Target: Protein N-acetyltransferase, RimJ/RimL family, from Actinomycetes

Target sequence: MPAAAHPRTDPIQTPRLVLSPVGSEDVDDLVLLYADPRVASWTGPWTPTSVAAWTHEMAARWTTDGVGKWMARNRADGSLVGRGGFTRFDLAGEAVLELGWVIRDALTGRGYATEVGRAALAWADEHEAGTPVVAFTEVHNHASRAVMRRLGMRPARLIRREGLIEGRPGLHPDAPFALYRAS

Starting binder: MNEKLEEILLEYMDDISDRLVQEVAMVLMEDSDPERRRRRFRRLMRKFTSREDQKYLRKLLRAI

Predicted complex (target, then binder):
Amino acid sequence: MPAAAHPRTDPIQTPRLVLSPVGSEDVDDLVLLYADPRVASWTGPWTPTSVAAWTHEMAARWTTDGVGKWMARNRADGSLVGRGGFTRFDLAGEAVLELGWVIRDALTGRGYATEVGRAALAWADEHEAGTPVVAFTEVHNHASRAVMRRLGMRPARLIRREGLIEGRPGLHPDAPFALYRAS
Amino acid sequence: MNEKLEEILLEYMDDISDRLVQEVAMVLMEDSDPERRRRRFRRLMRKFTSREDQKYLRKLLRAI
Repeated sequence: MPAAAHPRTDPIQTPRLVLSPVGSEDVDDLVLLYADPRVASWTGPWTPTSVAAWTHEMAARWTTDGVGKWMARNRADGSLVGRGGFTRFDLAGEAVLELGWVIRDALTGRGYATEVGRAALAWADEHEAGTPVVAFTEVHNHASRAVMRRLGMRPARLIRREGLIEGRPGLHPDAPFALYRAS
Repeated sequence: MNEKLEEILLEYMDDISDRLVQEVAMVLMEDSDPERRRRRFRRLMRKFTSREDQKYLRKLLRAI
């Protein structure tokens, strides 16, 4: 056998999904994912050009940072379910991994975000032992907070970031976010 | 101080309504004056009437 490539970037198998590191070949799928109006309502408006730039950056992060995002595809037919994974993040001087996910709107409510998050946490336990993991979202984002709870994460901080405030239109520079931490 | 009230929010935020979490977070961000905070939390007590929300708001008011 040729030497095993890179265990950090091997695809991850889950009960229903294959998680593969984001690559430049994933641009078209990510354009479709972010074009979904409900996805865009949380992530802001995207153009195909801005998705392509983001995709190339995330693909490069696997090399430069040793962590990154995965495409999540159905094991049975290869169809796109979403994406998830890590970014290195500085939390007030502490180096952490920020965990995030986006699931196609038609596939929400089926436990896919939790399945992605569990696989990502297991990966971090193996490859990033000792690095804390956080996740955060606007305080009114019930669905994302519920996923964080199902992952065993607990609320740790209130932080301010550009984002949404329920009942107030547009992006706000200091929206309240709940930050959860893996134990 | 804000750290104490924030700690109480973090302790309860998964047990109370998501709308109340946002409203309390906004009060903490917008007002540092204890008297204004007390008035705003009392207004929230009239709006958020569930047992869990009421229990939380009473604890919050005692901590100001």

All structures and binding outcomes here are computed predictions that experiments would have to confirm.

## Variant 1

Q: Is the D18H, M26W, E30Y variant predicted to bind the target weaker or stronger than the running best, the starting binder?

A: Much weaker, by prediction. On the binder's second helix, His18 still hydrogen-bonds to target His142 but lacks aspartate's salt bridge to Arg145. Tyr30 trades a salt bridge with target Arg168 for a hydrogen bond to the Asp174 backbone, and Trp26 leaves target Pro176 for Arg168. Losing the charge pairs plausibly hurts.

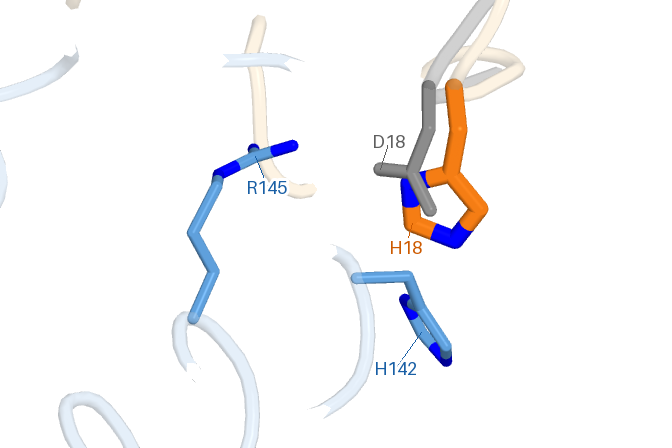
D18H, with the old side chain gray, the new one orange, and target His142 and Arg145 blue. Here and below, any dashes link polar atoms that lie close in one sampled model; the text goes by what most predictions agree on, which may be fewer bonds.

## Variant 2

Q: How should Q22E, M29L, S50A be ranked against the running best in predicted binding?

A: Far below it. Binder Gln22 hydrogen-bonds to target His140 and the Glu166 backbone. Glu22 loses these bonds and puts a negative charge near Glu166, a likely source of repulsion. Binder Leu29 drops methionine's hydrogen bond to target Arg160 and its contact with Asp174, while position 50 has no lasting target contact.

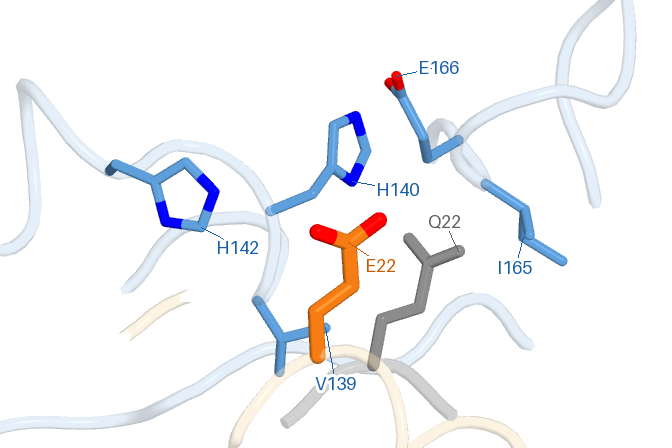
Q22E beside target Val139, His140, Ile165 and Glu166.

## Variant 3

Q: Do D14M and D18E strengthen or weaken the modelled complex?

A: They are predicted to weaken it greatly. Asp14, on the binder's first helix, forms salt bridges with target Arg145 and Arg149 and hydrogen-bonds to Tyr180. Neutral Met14 only rests against Arg149. Binder Glu18 retains its charge yet loses the bonds to target Arg145 and His142, suggesting that side-chain length matters too.

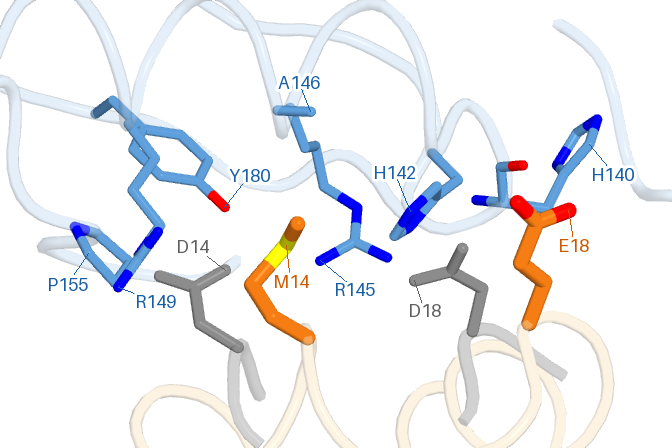
D14M and D18E with target His142, Arg145, Arg149 and Tyr180.

## Variant 4

Q: L10Q with M13L: keep or toss, binding-wise?

A: Toss; predicted binding worsens sharply. In the running best, binder Leu10 lies along target Pro155, Ala156 and Arg157, while Met13 reaches Pro155, Ala178 and Tyr180. Polar glutamine may suit this largely nonpolar patch poorly, but the variant cannot be placed reliably on the target, so its contacts are unknown.

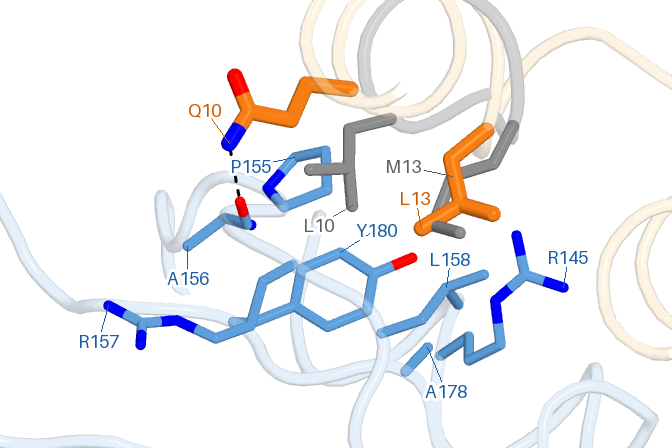
L10Q and M13L near target Pro155, Ala156, Arg157, Ala178 and Tyr180.

## Variant 5

Q: Are E6Y and D18H a help, a hindrance, or neither for predicted binding?

A: A hindrance, in the model. Tyr6, on the binder's first helix, still touches target Leu158 but loses glutamate's hydrogen bond to its backbone. Binder His18 sits against target His142, this time with neither that hydrogen bond nor the Arg145 salt bridge. Ring contacts seem a poor exchange for these polar bonds.

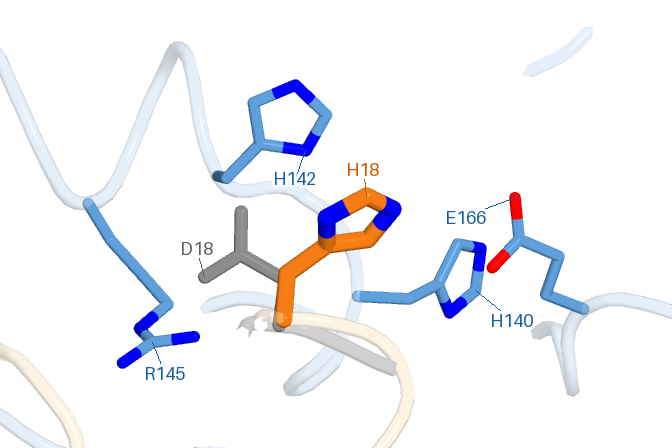
D18H among target His140, His142, Arg145 and Glu166.

## Variant 6

Q: Is D14E, Q22F, M29E predicted to bind weaker or stronger than the running best?

A: Much weaker, the model predicts. No dependable bound arrangement emerges, so new contacts cannot explain the result. Chemically, phenylalanine cannot reproduce the hydrogen bonds of binder Gln22, Glu14 lengthens the acid facing target Arg145 and Arg149, and Glu29 adds negative charge where methionine touches target Asp174.

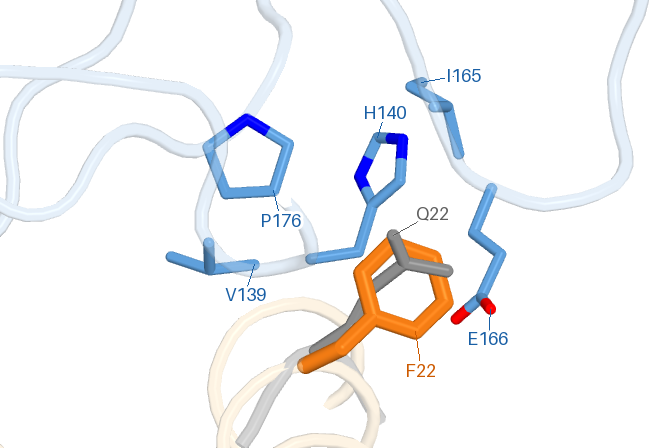
Q22F with target Val139, His140, Ile165 and Glu166.

## Variant 7

Q: Where does L9T, D14S rank against the running best?

A: Below it, as computed. Binder Thr9 preserves leucine's contact with target Leu158. Short, uncharged Ser14 only grazes target Arg145 and Arg149, giving up the salt bridges and the Tyr180 hydrogen bond. That makes position 14 the likelier cause, though neither substitution is tested alone.

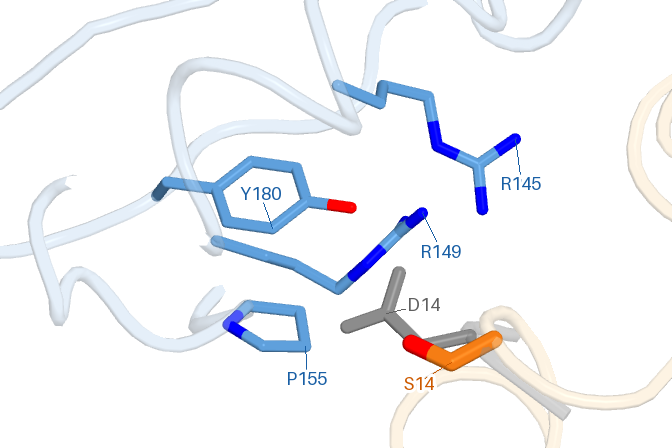
D14S facing target Arg145, Arg149 and Tyr180.

## Variant 8

Q: Are Q22T and M29L expected to strengthen or weaken the complex?

A: They weaken the modelled complex. Binder Thr22 is polar but apparently too short to bond with target His140 and Glu166, which it hardly reaches. Binder Leu29 keeps the backbone hydrogen bond to target Arg160 this time and gains contact with Leu158, so suspicion falls mainly on position 22.

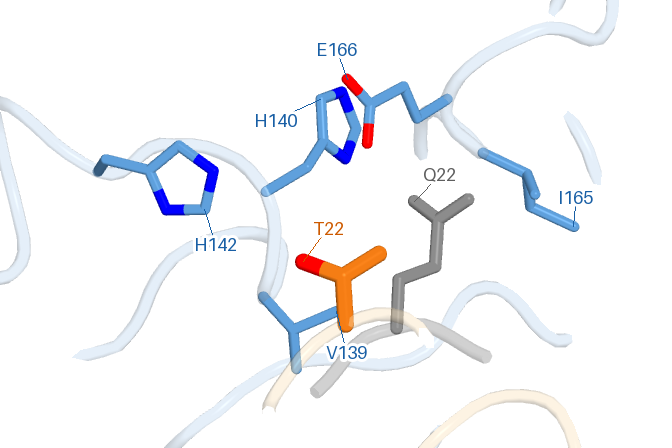
Q22T near target Val139, His140, His142 and Glu166.

## Variant 9

Q: R19K with Q22M: keep or toss?

A: Toss; binding is expected to worsen. On the binder's second helix, Lys19 brushes target Glu166 much as arginine does. Met22 fills glutamine's place against target Val139, Ile165 and Glu166, but makes no hydrogen bond to His140 or the Glu166 backbone. Similar size without the amide appears insufficient.

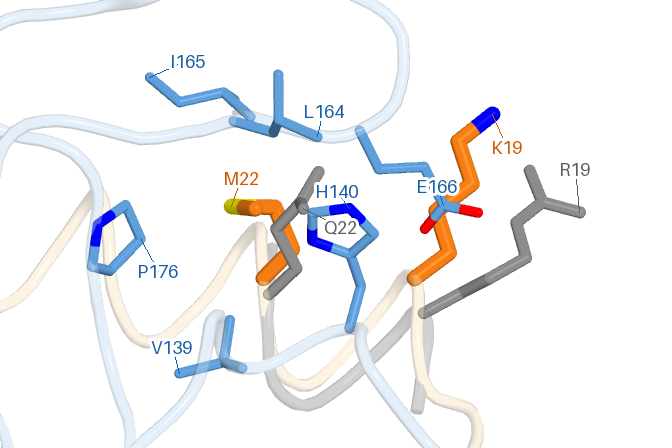
Q22M and R19K beside target Val139, His140, Ile165 and Glu166.

## Variant 10

Q: What is the verdict on M13I with R42E: help, hindrance, or neither?

A: A predicted help, and this becomes the running best. Binder Ile13 retains the backbone hydrogen bond to target Arg145 and nestles against Arg145 and Pro155, leaving Ala178 and Tyr180. Binder Asn2 gains a hydrogen bond to the target Ala156 backbone, while Leu10 loses touch with Pro155. Glu42, on the binder's third helix, has no steady target contact. These mixed shifts do not clearly explain the gain.

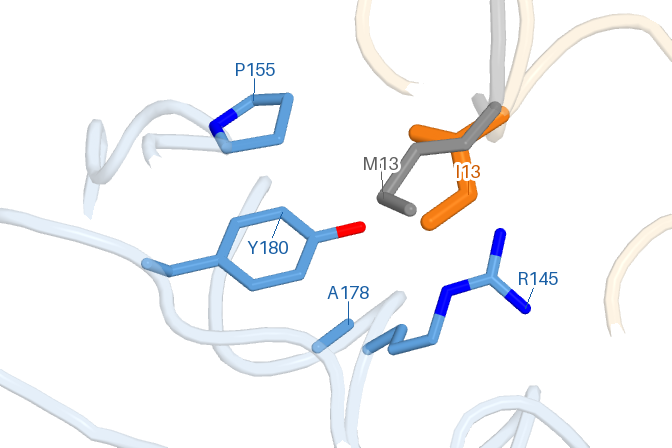
M13I with target Arg145, Pro155, Ala178 and Tyr180.

## Variant 11

Q: Would adding V21A and M29L make predicted binding weaker or stronger?

A: Stronger, as computed, and both substitutions carry forward. Binder Ala21 largely withdraws from target Val139, while Leu29 holds on to Arg160 and Pro176 but leaves Asp174. Binder Leu10 regains target Pro155, Asp18 reaches His140, and Gln22 loses Val139. A smaller residue at 21 may let the second helix settle differently. The earlier setbacks containing M29L also replaced Gln22, which remains here.

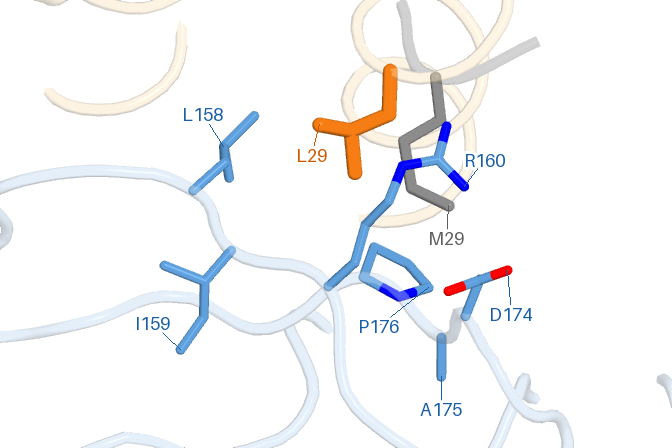
M29L near target Leu158, Arg160, Asp174 and Pro176.

## Variant 12

Q: How does L10K, Q22L rank against the running best?

A: Far below it, by prediction. The variant finds no convincing placement, leaving only chemical inference. Binder Lys10 would bring positive charge near target Arg157 in place of leucine's nonpolar contact, and Leu22 has no amide to offer target His140 or the Glu166 backbone.

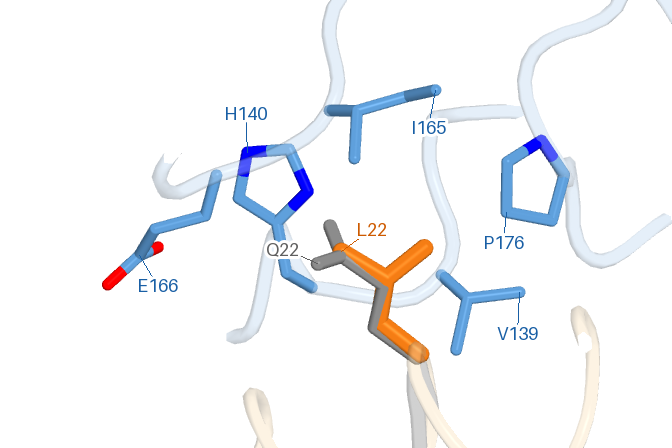
Q22L, overlaid on the earlier design's pose, with target His140, Ile165 and Glu166.

## Variant 13

Q: Do D18E, R19V and A25G strengthen or weaken the predicted complex?

A: The model has them weakening it greatly. Binder Glu18 again misses aspartate's bonds to target His142 and Arg145. Val19 scarcely reaches target Glu166, and Gly25 gives up most of alanine's contact with target Val139, Leu158 and Pro176. Glycine may also loosen the helix. New contacts from binder Leu28 and Leu29 to target Leu158 evidently do not compensate.

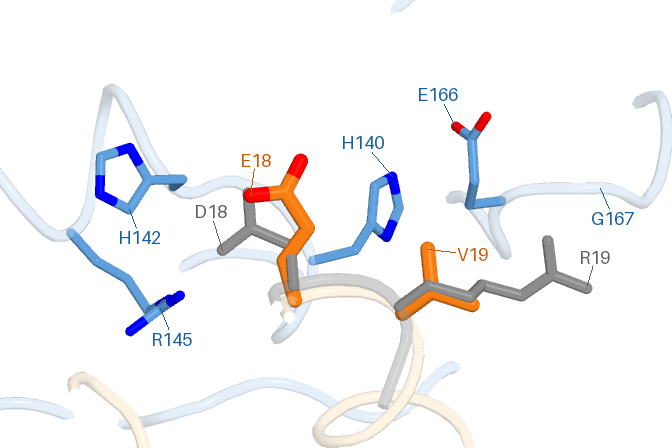
D18E and R19V with target His140, His142, Arg145 and Glu166.

## Variant 14

Q: E6Y, Q22M and M26A: keep or toss?

A: Toss; computed binding is far worse, and the binder's position is too uncertain to read contacts. E6Y and Q22M each removed hydrogen bonds in earlier variants. Binder Ala26 is also probably too small to cover target Ile165 and Pro176 as methionine does.

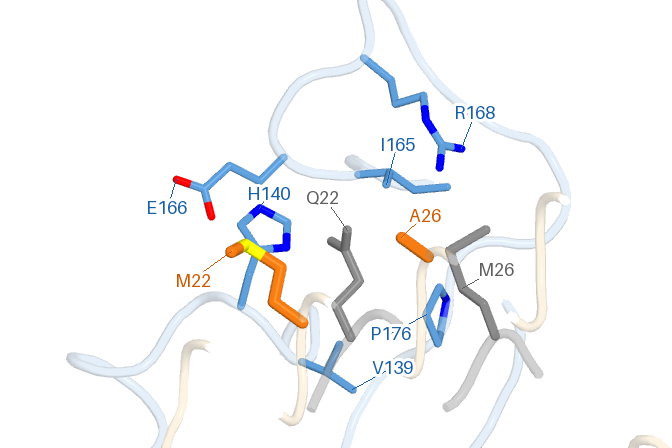
Q22M and M26A near target His140, Ile165, Glu166 and Pro176.

## Variant 15

Q: Are D18E, A21I and Q22N a help, a hindrance, or neither?

A: A large predicted hindrance. Binder Ile21 restores contact with target Val139, but Glu18 again lacks the bonds to His142 and Arg145. The shorter amide of binder Asn22 hydrogen-bonds to target Glu166 while losing His140 and Ile165. Binder Asn2 and Glu6 lose their bonds to the target backbone, suggesting a wider shift that a salt bridge from Glu30 to target Arg168 cannot offset.

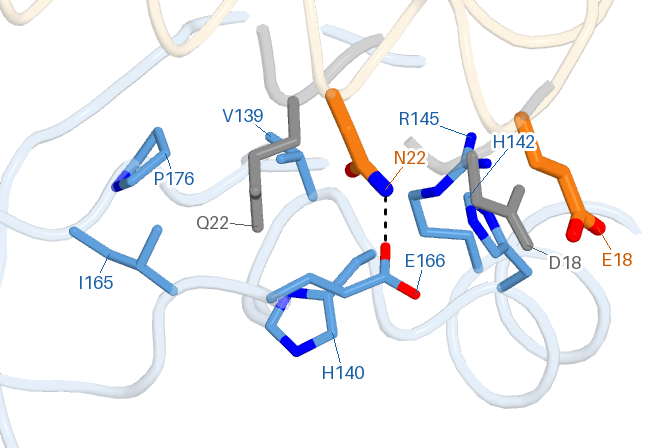
Q22N and D18E with target His140, His142, Arg145, Ile165 and Glu166.

## Variant 16

Q: Is L28I, E52D, Y56F expected to bind weaker or stronger than the running best?

A: Stronger, by prediction, making it the new running best. Binder Ile28 rests against target Leu158, which leucine only skims, and neighboring Leu29 joins it. Closer nonpolar packing is a plausible reason. Asp52 and Phe56, on the binder's fourth helix, make no lasting target contact, though indirect effects cannot be excluded.

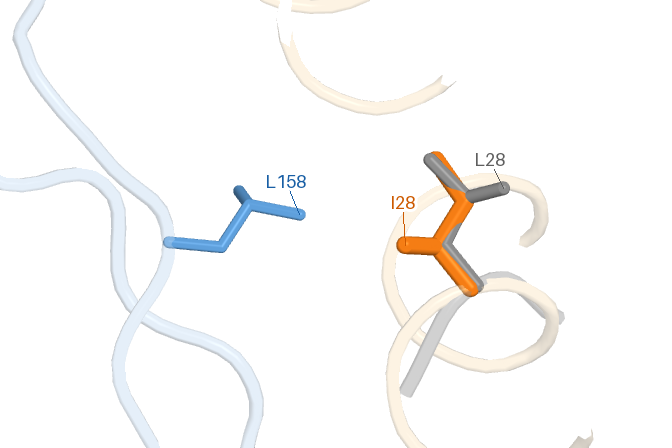
L28I beside target Leu158.

## Variant 17

Q: How should D18Y, R19Y be ranked against the running best?

A: Below it in predicted binding. Binder Tyr18 lies against target His140 and His142 but forfeits the His142 hydrogen bond and the Arg145 salt bridge. Tyr19 maintains contact with target Glu166. Gains elsewhere, including a hydrogen bond from binder Asp14 to target Tyr180, apparently fall short of replacing Asp18.

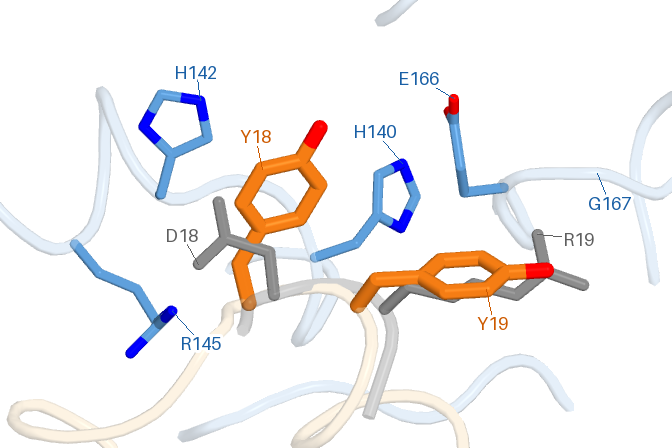
D18Y and R19Y with target His140, His142, Arg145 and Glu166.

## The overall best

Variant 16 is the best design, carrying M13I, V21A, L28I, M29L, R42E, E52D and Y56F. It is predicted to bind far better than the starting binder, and its interface is modelled with confidence.

Final binder: MNEKLEEILLEYIDDISDRLAQEVAMVILEDSDPERRRRRFERLMRKFTSRDDQKFLRKLLRAI

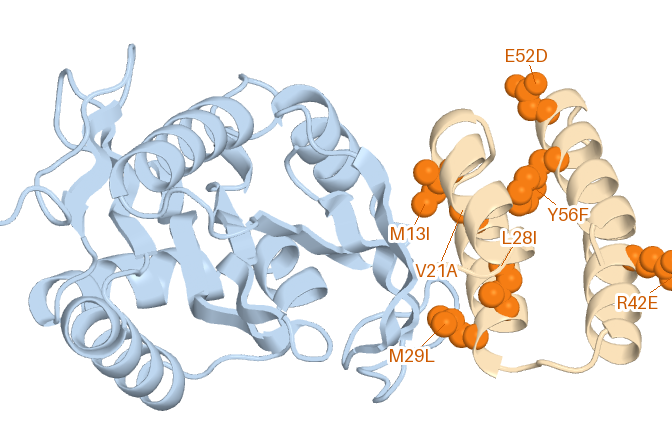
The whole final complex, with the target pale blue, the binder pale orange, and side chains that differ from the start as orange spheres.

## What this target wants

The predictions favor short acids and a long amide at the polar sites. Binder Asp14 pairs with target Arg145 and Arg149, Asp18 bonds to Arg145 and His142, and Gln22 bonds to His140 and the Glu166 backbone. Every variant replacing one of these residues fares worse, even with a close relative, though always alongside other substitutions. Binder Asn2 and Glu6 add hydrogen bonds to the target backbone at Ala156 and Leu158.

Around these sites, the predictions favor nonpolar side chains: binder Leu10 along target Pro155 to Arg157, Ile13 against Arg145, and Met26 over Ile165 and Pro176. Binder Leu9, Ala25, Ile28 and Leu29 gather around target Leu158, and small Ala21 accompanies one of the gains.

The modelled results argue against an acid at binder position 22, beside target Glu166, and against trading the polar bonds at 6, 14, 18 or 22 for bulk. More tentatively, they discourage polar residues at 10 and shrinking the side chains at 25 or 26.